# Editing a minibinder against the MurT C-terminal domain protein

The target is the lipid II isoglutaminyl synthase (glutamine-hydrolyzing) subunit MurT C-terminal domain-containing protein from *Kibdelosporangium phytohabitans*.

Target sequence: MGCPPDPAADRIGTIAHVAGRYAIHQYGERSARLIPAKNPASWTEAIELARAEREPVVLAVNSRQADGNDMSWLWDVEFERLAGGNVTVTGERATPLAVRLRYANVRFRAEPDPVLAITNSGPGRPNVLADYTAFQSIRARGRNGAQ

Starting binder sequence: PTPEELRKQAFRKRFNEFTDILERLLRADPENFTLDDLFDFFLFGDDDDEFEVEFNPEGQRIHEEFLSLRRRFKRDLRRRLRQ

Backbone model:
Amino acid sequence: MGCPPDPAADRIGTIAHVAGRYAIHQYGERSARLIPAKNPASWTEAIELARAEREPVVLAVNSRQADGNDMSWLWDVEFERLAGGNVTVTGERATPLAVRLRYANVRFRAEPDPVLAITNSGPGRPNVLADYTAFQSIRARGRNGAQ
Amino acid sequence: PTPEELRKQAFRKRFNEFTDILERLLRADPENFTLDDLFDFFLFGDDDDEFEVEFNPEGQRIHEEFLSLRRRFKRDLRRRLRQ
């Protein structure tokens, strides 16, 4: 059943249905769901999934400025919805993300190594919300958990 | 472009400038400045706070540039939030 859904953020469906599209990966003895996000709308969808599950959240942003992709898009994402959650920030551009979260009043920990961000995230199975390059890098360091 | 679009563009530029200088500061003096320090630095949240850390010489120069940009960024952010 192939219903991959860029516009499907608008479809009538449950957050659990959307979450089922994202694979679980293994990092040492920890598992994590990796959720790639490419634009503010998909980041908002990923945040809603993470909020509904009440699991640890790892936010990973690597974005490059050299191709005109600036970090101000962070202000188009409602990170405020993560308030009260267990949030860790990581990635090459974690600093702009940290500034954005501070103004959103979202408490977080900073961990420069994304794998350590996953393994040190505390009890539960973290949802890793990542931009494309961070997603690819983090995925490459893990094992697919669908055995 | 509308006046609102111009204000958004200006804010985006300021945010990028501010965060770029923060990244440079963290790289220049990692012994004295961590991402957790960003949280403490922003706890006071206005133009009158002092960031009292002894940086190496490169870090000290970047720190002065950072303070200037932080003041401008906070002013622009307050303007944006009022809209």

Every structure and binding outcome here comes from computation, with none measured by experiment.

## Round 1: L22M+F73L+K74L+R80N

Editing the starting binder with L22M+F73L+K74L+R80N is predicted to weaken binding. M22 keeps the contact with target T95, but the binder's second helix gives up the packing of F73 against target Y103, along with glancing contacts from K74 and R80. Losing the aromatic ring is a plausible cause, though it is not tested alone. The starting design remains the baseline.

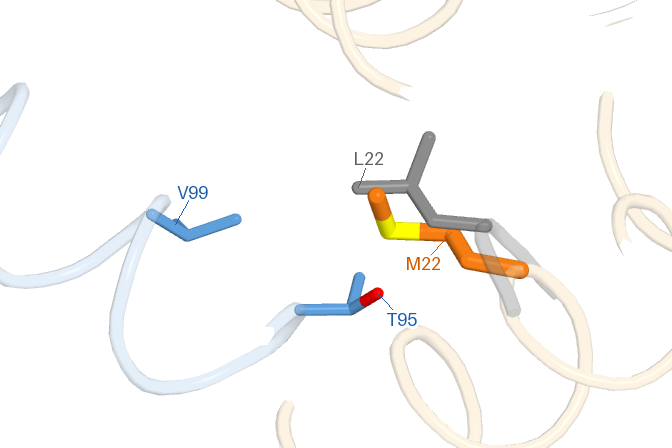
L22M near target T95 and V99, with the old side chain in gray, the new one in orange and target residues in blue. Dashes in these pictures mark polar contacts in a single prediction; some don't hold up in repeat predictions, and the text doesn't count them.

## Round 2: D76E

With D76E in the binder's second helix, predicted binding is much stronger. The edit keeps the negative charge and adds a methylene group. Neither side chain holds a lasting contact with the target, so the contacts do not explain the gain. D76E is carried into the baseline.

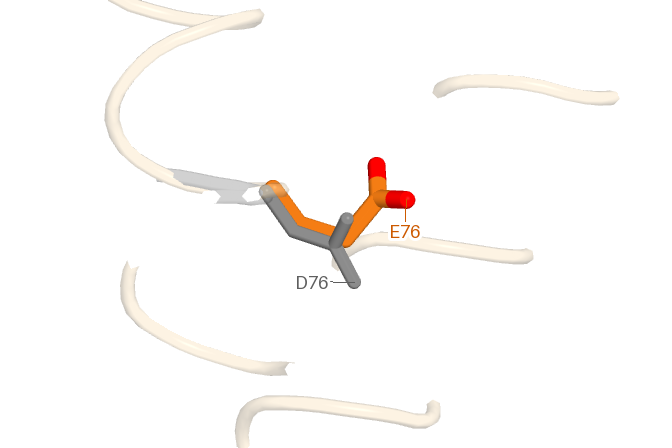
Binder edit D76E, with no target residue near enough to draw.

## Round 3: L22I+D36N+F39Y+F44I

L22I+D36N+F39Y+F44I gives a better predicted binder. In the binder's loop, D36 only grazes the target, whereas neutral N36 rests against target A110 and hydrogen-bonds to its backbone. F39 lies against target A98, V99 and R102; Y39 keeps R102, bonds to it through its own backbone, and reaches V106, R107 and F108. Neighboring binder D40 gains a salt bridge with target R107.

Binder position 44 moves from target Y103 to R102, while I22 stays on target T95. A better-seated loop may explain the gain, but no edit can take sole credit. All four enter the baseline.

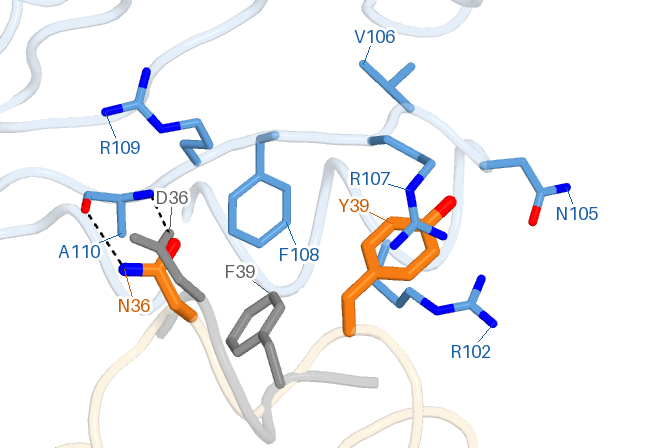
F39Y and D36N beside target R102 and N105 through A110, with the old binder laid onto the new pose.

## Round 4: F11V+E23R+N36Q+D40E

Under F11V+E23R+N36Q+D40E, the modelled interface deteriorates sharply. The smaller V11 loses target W75, and R23 puts a positive charge near target R93, where E23 forms a salt bridge. Q36 and E40 preserve the chemistry of their predecessors yet lose the links to target A110 and R107, suggesting that side-chain length matters in this loop. The baseline stands.

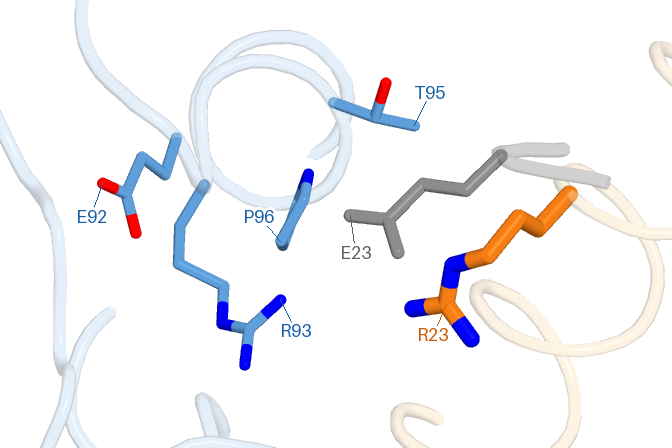
E23R among target E92, R93, T95 and P96.

## Round 5: T19Y+E23L+N36Y+Y39D

The T19Y+E23L+N36Y+Y39D variant is a far poorer predicted binder and is set aside. It cannot be placed reliably on the target, so its contacts are unknown. The edits remove the acid paired with target R93 and the ring lying against target R102 and F108, and put bulky tyrosines at sites held by small polar residues. Any of these could contribute.

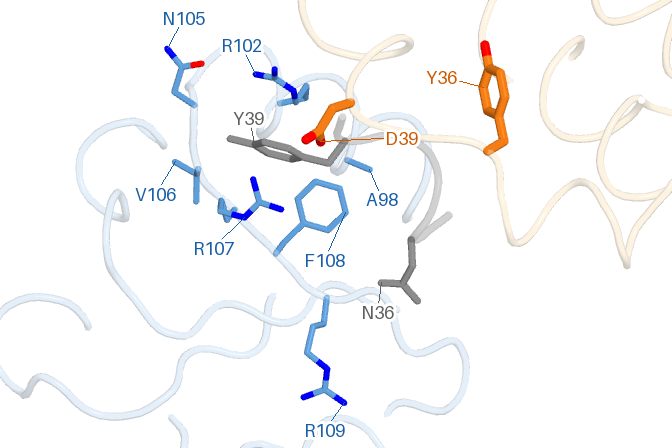
Y39D and N36Y near target A98, R102 and N105 through R109, with the variant laid onto the earlier design's pose.

## Round 6: F15W+L26M+D40E+F73L

Predicted binding after F15W+L26M+D40E+F73L is much weaker. Binder F15 nestles among target M71, S72, L74, W75, P96 and V99. Of these, the larger W15 retains only W75 and V99, reaching R100 and Y103 instead, so tryptophan may fit the site poorly. E40 again lacks the salt bridge to target R107, and L73 loses target W75 and Y103. Fuller contact between M26 and target T95 does not rescue the set, which is dropped.

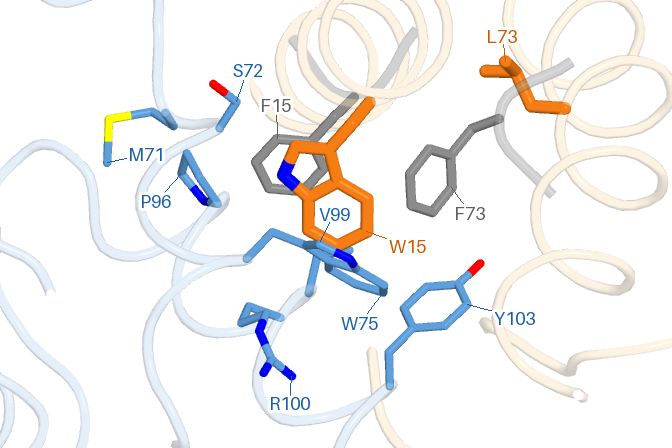
F15W and F73L with target M71, S72, W75, P96, V99, R100 and Y103.

## Round 7: Y39Q

Y39Q leaves predicted binding about the same. Glutamine still lies against target R102 and F108, and its new hydrogen bond to the F108 backbone may offset the loss of tyrosine's broader contact. An aromatic ring therefore seems dispensable here. The baseline keeps Y39.

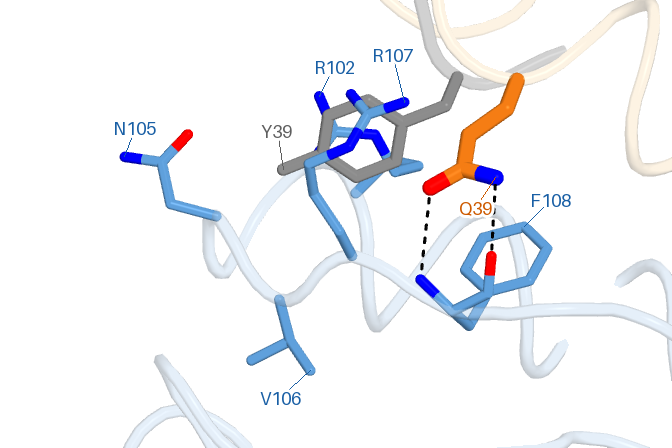
Y39Q beside target R102 and N105 through F108.

## Round 8: R12H+N16D+E23M+L77K

R12H+N16D+E23M+L77K is predicted to weaken binding. Binder N16 hydrogen-bonds to target D70 and the M71 backbone; D16 does neither, plausibly because it lacks the amide donor and shares D70's charge. M23 keeps target T95 but cannot form a salt bridge with R93. Charged K77 leaves the target's aromatic W75 and Y103, while H12 trades target D70 and S72 for W75. None of these edits is kept.

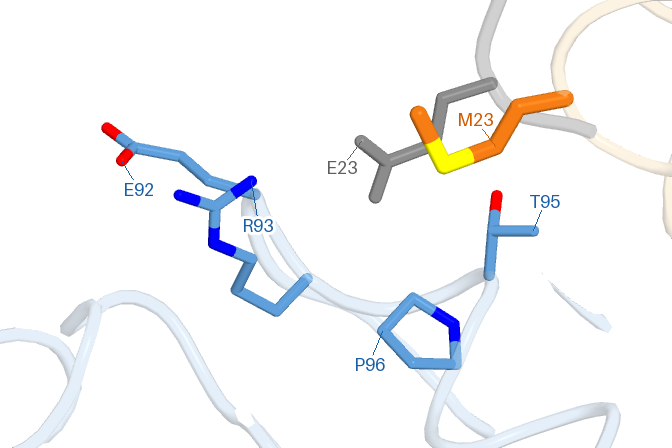
E23M near target E92, R93, T95 and P96.

## Round 9: R7Q+L35F+Y39F+L77F

With R7Q+L35F+Y39F+L77F, the modelled interface deteriorates greatly. The binder shifts: F35 loses target A94 and A110, F39 loses target V106 through F108, and both now touch V99. Binder N36 and D40 turn to target R102, and F77 loses target W75. Position 7 has no lasting contact either way. The extra bulk at 35 or the missing hydroxyl at 39 may redirect the loop. The baseline is unchanged.

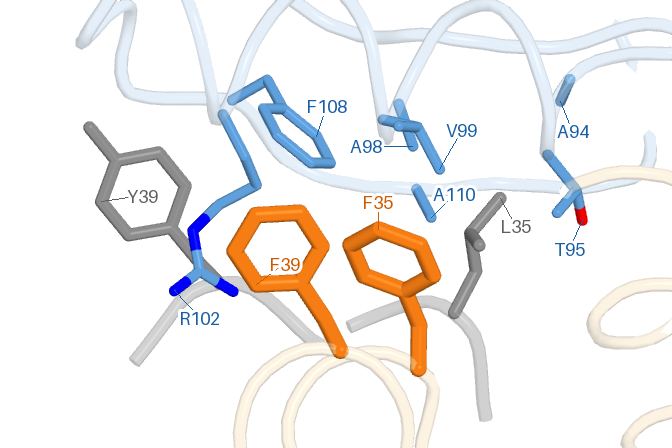
L35F and Y39F with target A94, T95, A98, V99, R102, F108 and A110.

## Round 10: F18L+D20Y+E23K+I44T

F18L+D20Y+E23K+I44T makes a much poorer predicted binder and is discarded. The acids that pair with target R93 are gone, and in the shifted pose K23 merely brushes target N69 and D70. The smaller L18 and T44 lose target V99 and R102, respectively. Lost charge pairing and reduced packing probably act together.

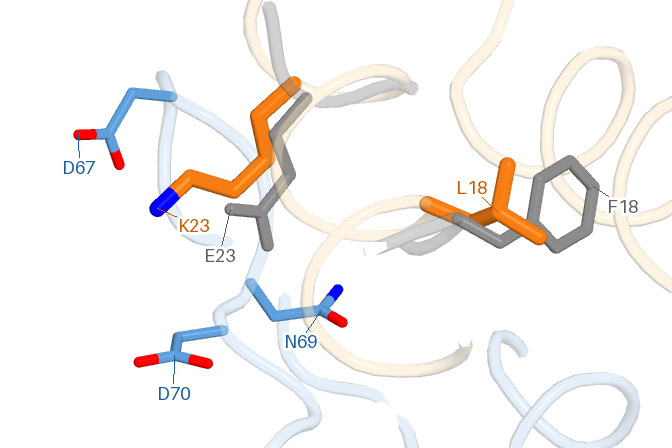
E23K and F18L with target D67, N69 and D70, the old binder laid onto the new pose.

## Round 11: I22L

After I22L, which restores the starting residue, predicted binding is essentially unchanged. Either isomer rests against target T95, with some reshuffling of loop contacts elsewhere. This suggests that the gain in round 3 owes more to the loop edits than to position 22. I22 stays in the baseline.

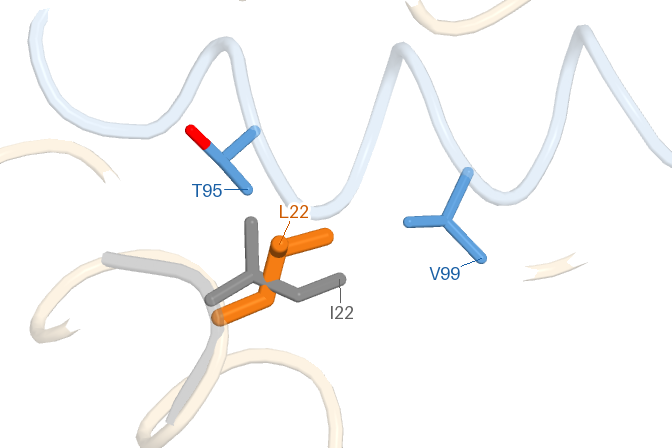
I22L beside target T95 and V99.

## Round 12: R12W+F15I+F18Y+I22V

R12W+F15I+F18Y+I22V is predicted to weaken binding severely. No dependable pose emerges, so only the old contacts offer clues. All four positions belong to the binding face of the first helix. Replacing the extensively packed F15 ring with a smaller, branched side chain is one suspect, but its effect cannot be separated from the others. The baseline holds.

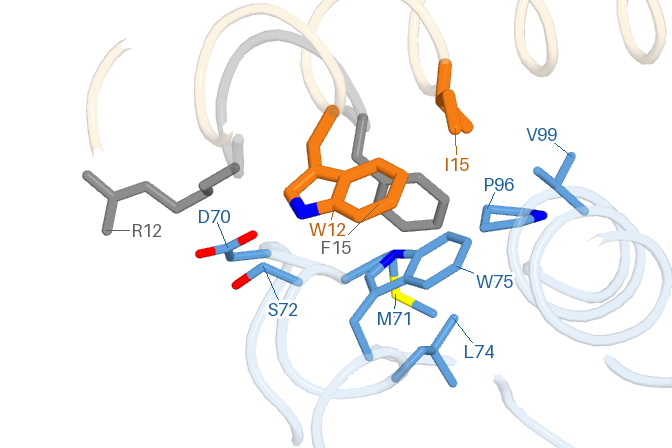
F15I and R12W with target D70, M71, S72, L74, W75, P96 and V99.

## Round 13: D40L

With D40L alone, predicted binding is weaker. Leucine cannot form the salt bridge to target R107 and finds no lasting contact in its place. Binder Y39 also loses target V106 and its backbone hydrogen bond to target R102. The aspartate thus appears both to pair charges and to steady the neighboring loop, and it is retained.

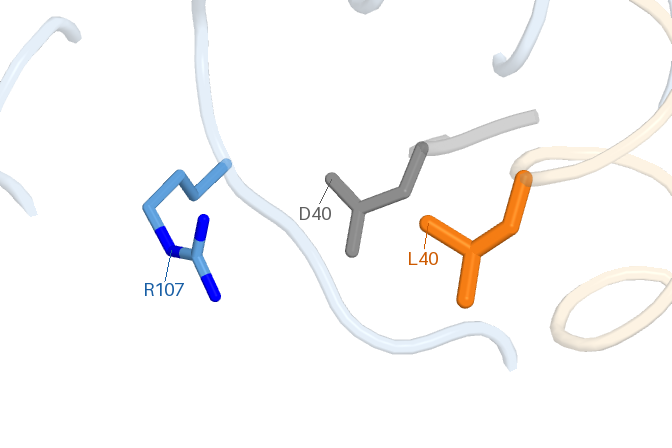
D40L beside target R107.

## Round 14: T19V+L43F+I44F+L77F

The modelled interface of T19V+L43F+I44F+L77F deteriorates markedly. Binder L43 lies against target V99 and R102, with a backbone hydrogen bond to Y103, and I44 also meets target R102. Phenylalanine engages at neither position, and the binder shifts, perhaps because the loop cannot seat both rings. V19 keeps target P96 but loses V99, while F77 preserves contact with target W75 and Y103. The set is not adopted.

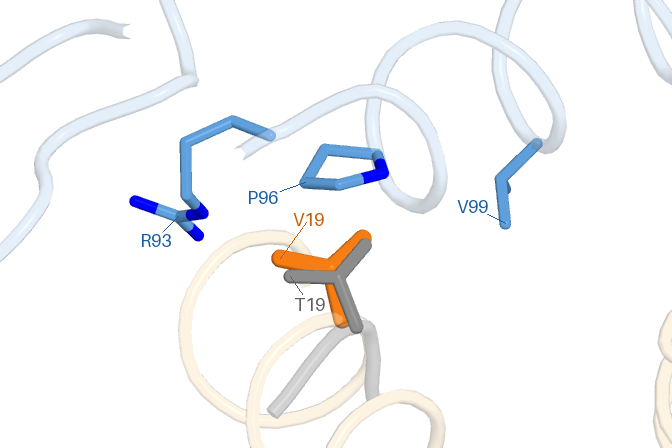
T19V near target R93, P96 and V99.

## Round 15: L77M

L77M makes no appreciable difference to predicted binding. Methionine covers target W75 and Y103 as leucine does, consistent with a site that accepts nonpolar side chains of similar size. The baseline retains L77.

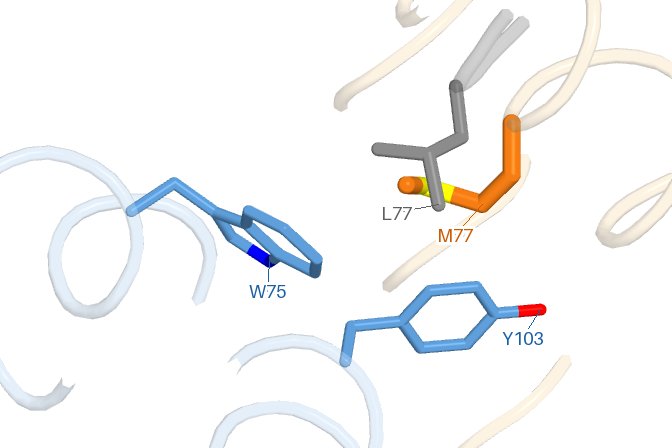
L77M beside target W75 and Y103.

## Round 16: L35K+N36D+D40Y+L43F

L35K+N36D+D40Y+L43F yields a poorer predicted binder. Much of the loop lets go: K35 leaves the patch formed by target A94, T95, A98 and A110, D36 and F43 hold no stable contact, and Y40 only skims target F108 instead of pairing with R107. A charge probably suits that alanine-rich patch poorly, although losing D40 is already costly in round 13. Nothing is carried forward.

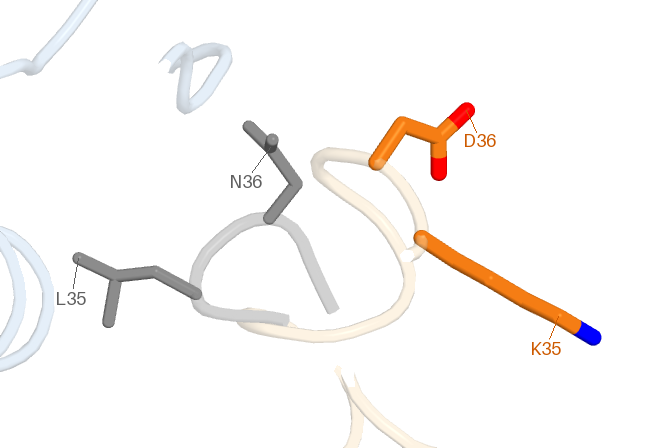
L35K and N36D, with the old binder laid onto the new pose and no target residue near enough to draw.

## Round 17: N36D+L43F+I44F+G45A

For N36D+L43F+I44F+G45A, predicted binding is weaker. D36 still hydrogen-bonds to the target A110 backbone, and F44 touches target V99 and R102. F43 again fails to engage, making it a plausible contributor. Position 45 has no lasting contact, though replacing glycine could restrict the loop. The baseline stays.

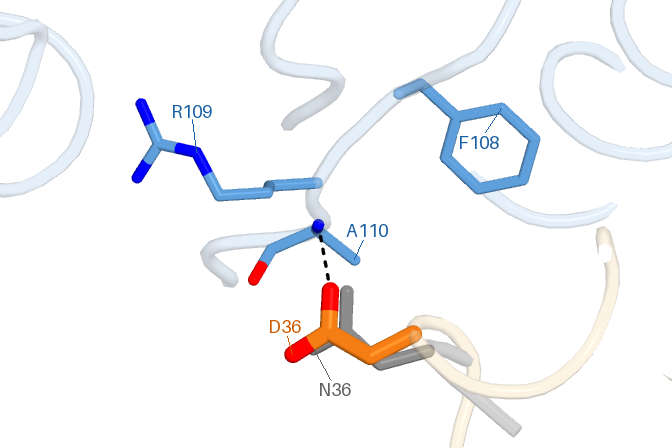
N36D near target F108, R109 and A110.

## The resulting design

The best design is the baseline from round 3, carrying L22I+D36N+F39Y+F44I+D76E. Its predicted binding is much stronger than that of the starting design, and its interface is modelled with confidence.

Final binder sequence: PTPEELRKQAFRKRFNEFTDIIERLLRADPENFTLNDLYDFFLIGDDDDEFEVEFNPEGQRIHEEFLSLRRRFKRELRRRLRQ

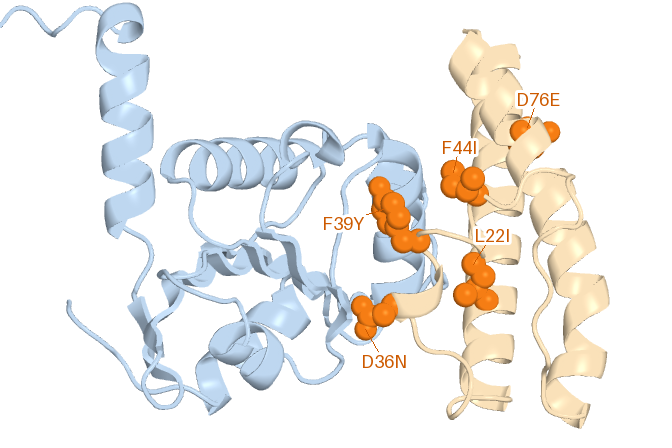
The final complex, with the target in pale blue, the binder in pale orange and side chains that differ from the start as orange spheres.

## What this target wants from a binder

On the binder's first helix, the predictions favor F15 in the largely nonpolar site around target M71, L74, W75, P96 and V99, supported by binder F11, F18 and a compact T19. They also favor an amide at 16 for target D70 and the M71 backbone, and acids at 20 and 23 for target R93. Leucine or isoleucine serves at 22.

In the binder's loop, the favored pattern is aliphatic residues at 35, 43 and 44, asparagine at 36 for the target A110 backbone, tyrosine or glutamine at 39, and aspartate at 40 for target R107. On the second helix, it is F73 with leucine or methionine at 77, covering target W75 and Y103. Glutamate at binder position 76 is strongly favored despite having no lasting target contact.

The predictions disfavor designs with positive charge facing target R93, lysine at binder positions 35 or 77, a replacement for binder F15 or F73, phenylalanine at 35 or 43, or longer side chains at 36 and 40. These warnings rest mostly on combined edits; only D40L is shown to weaken predicted binding on its own.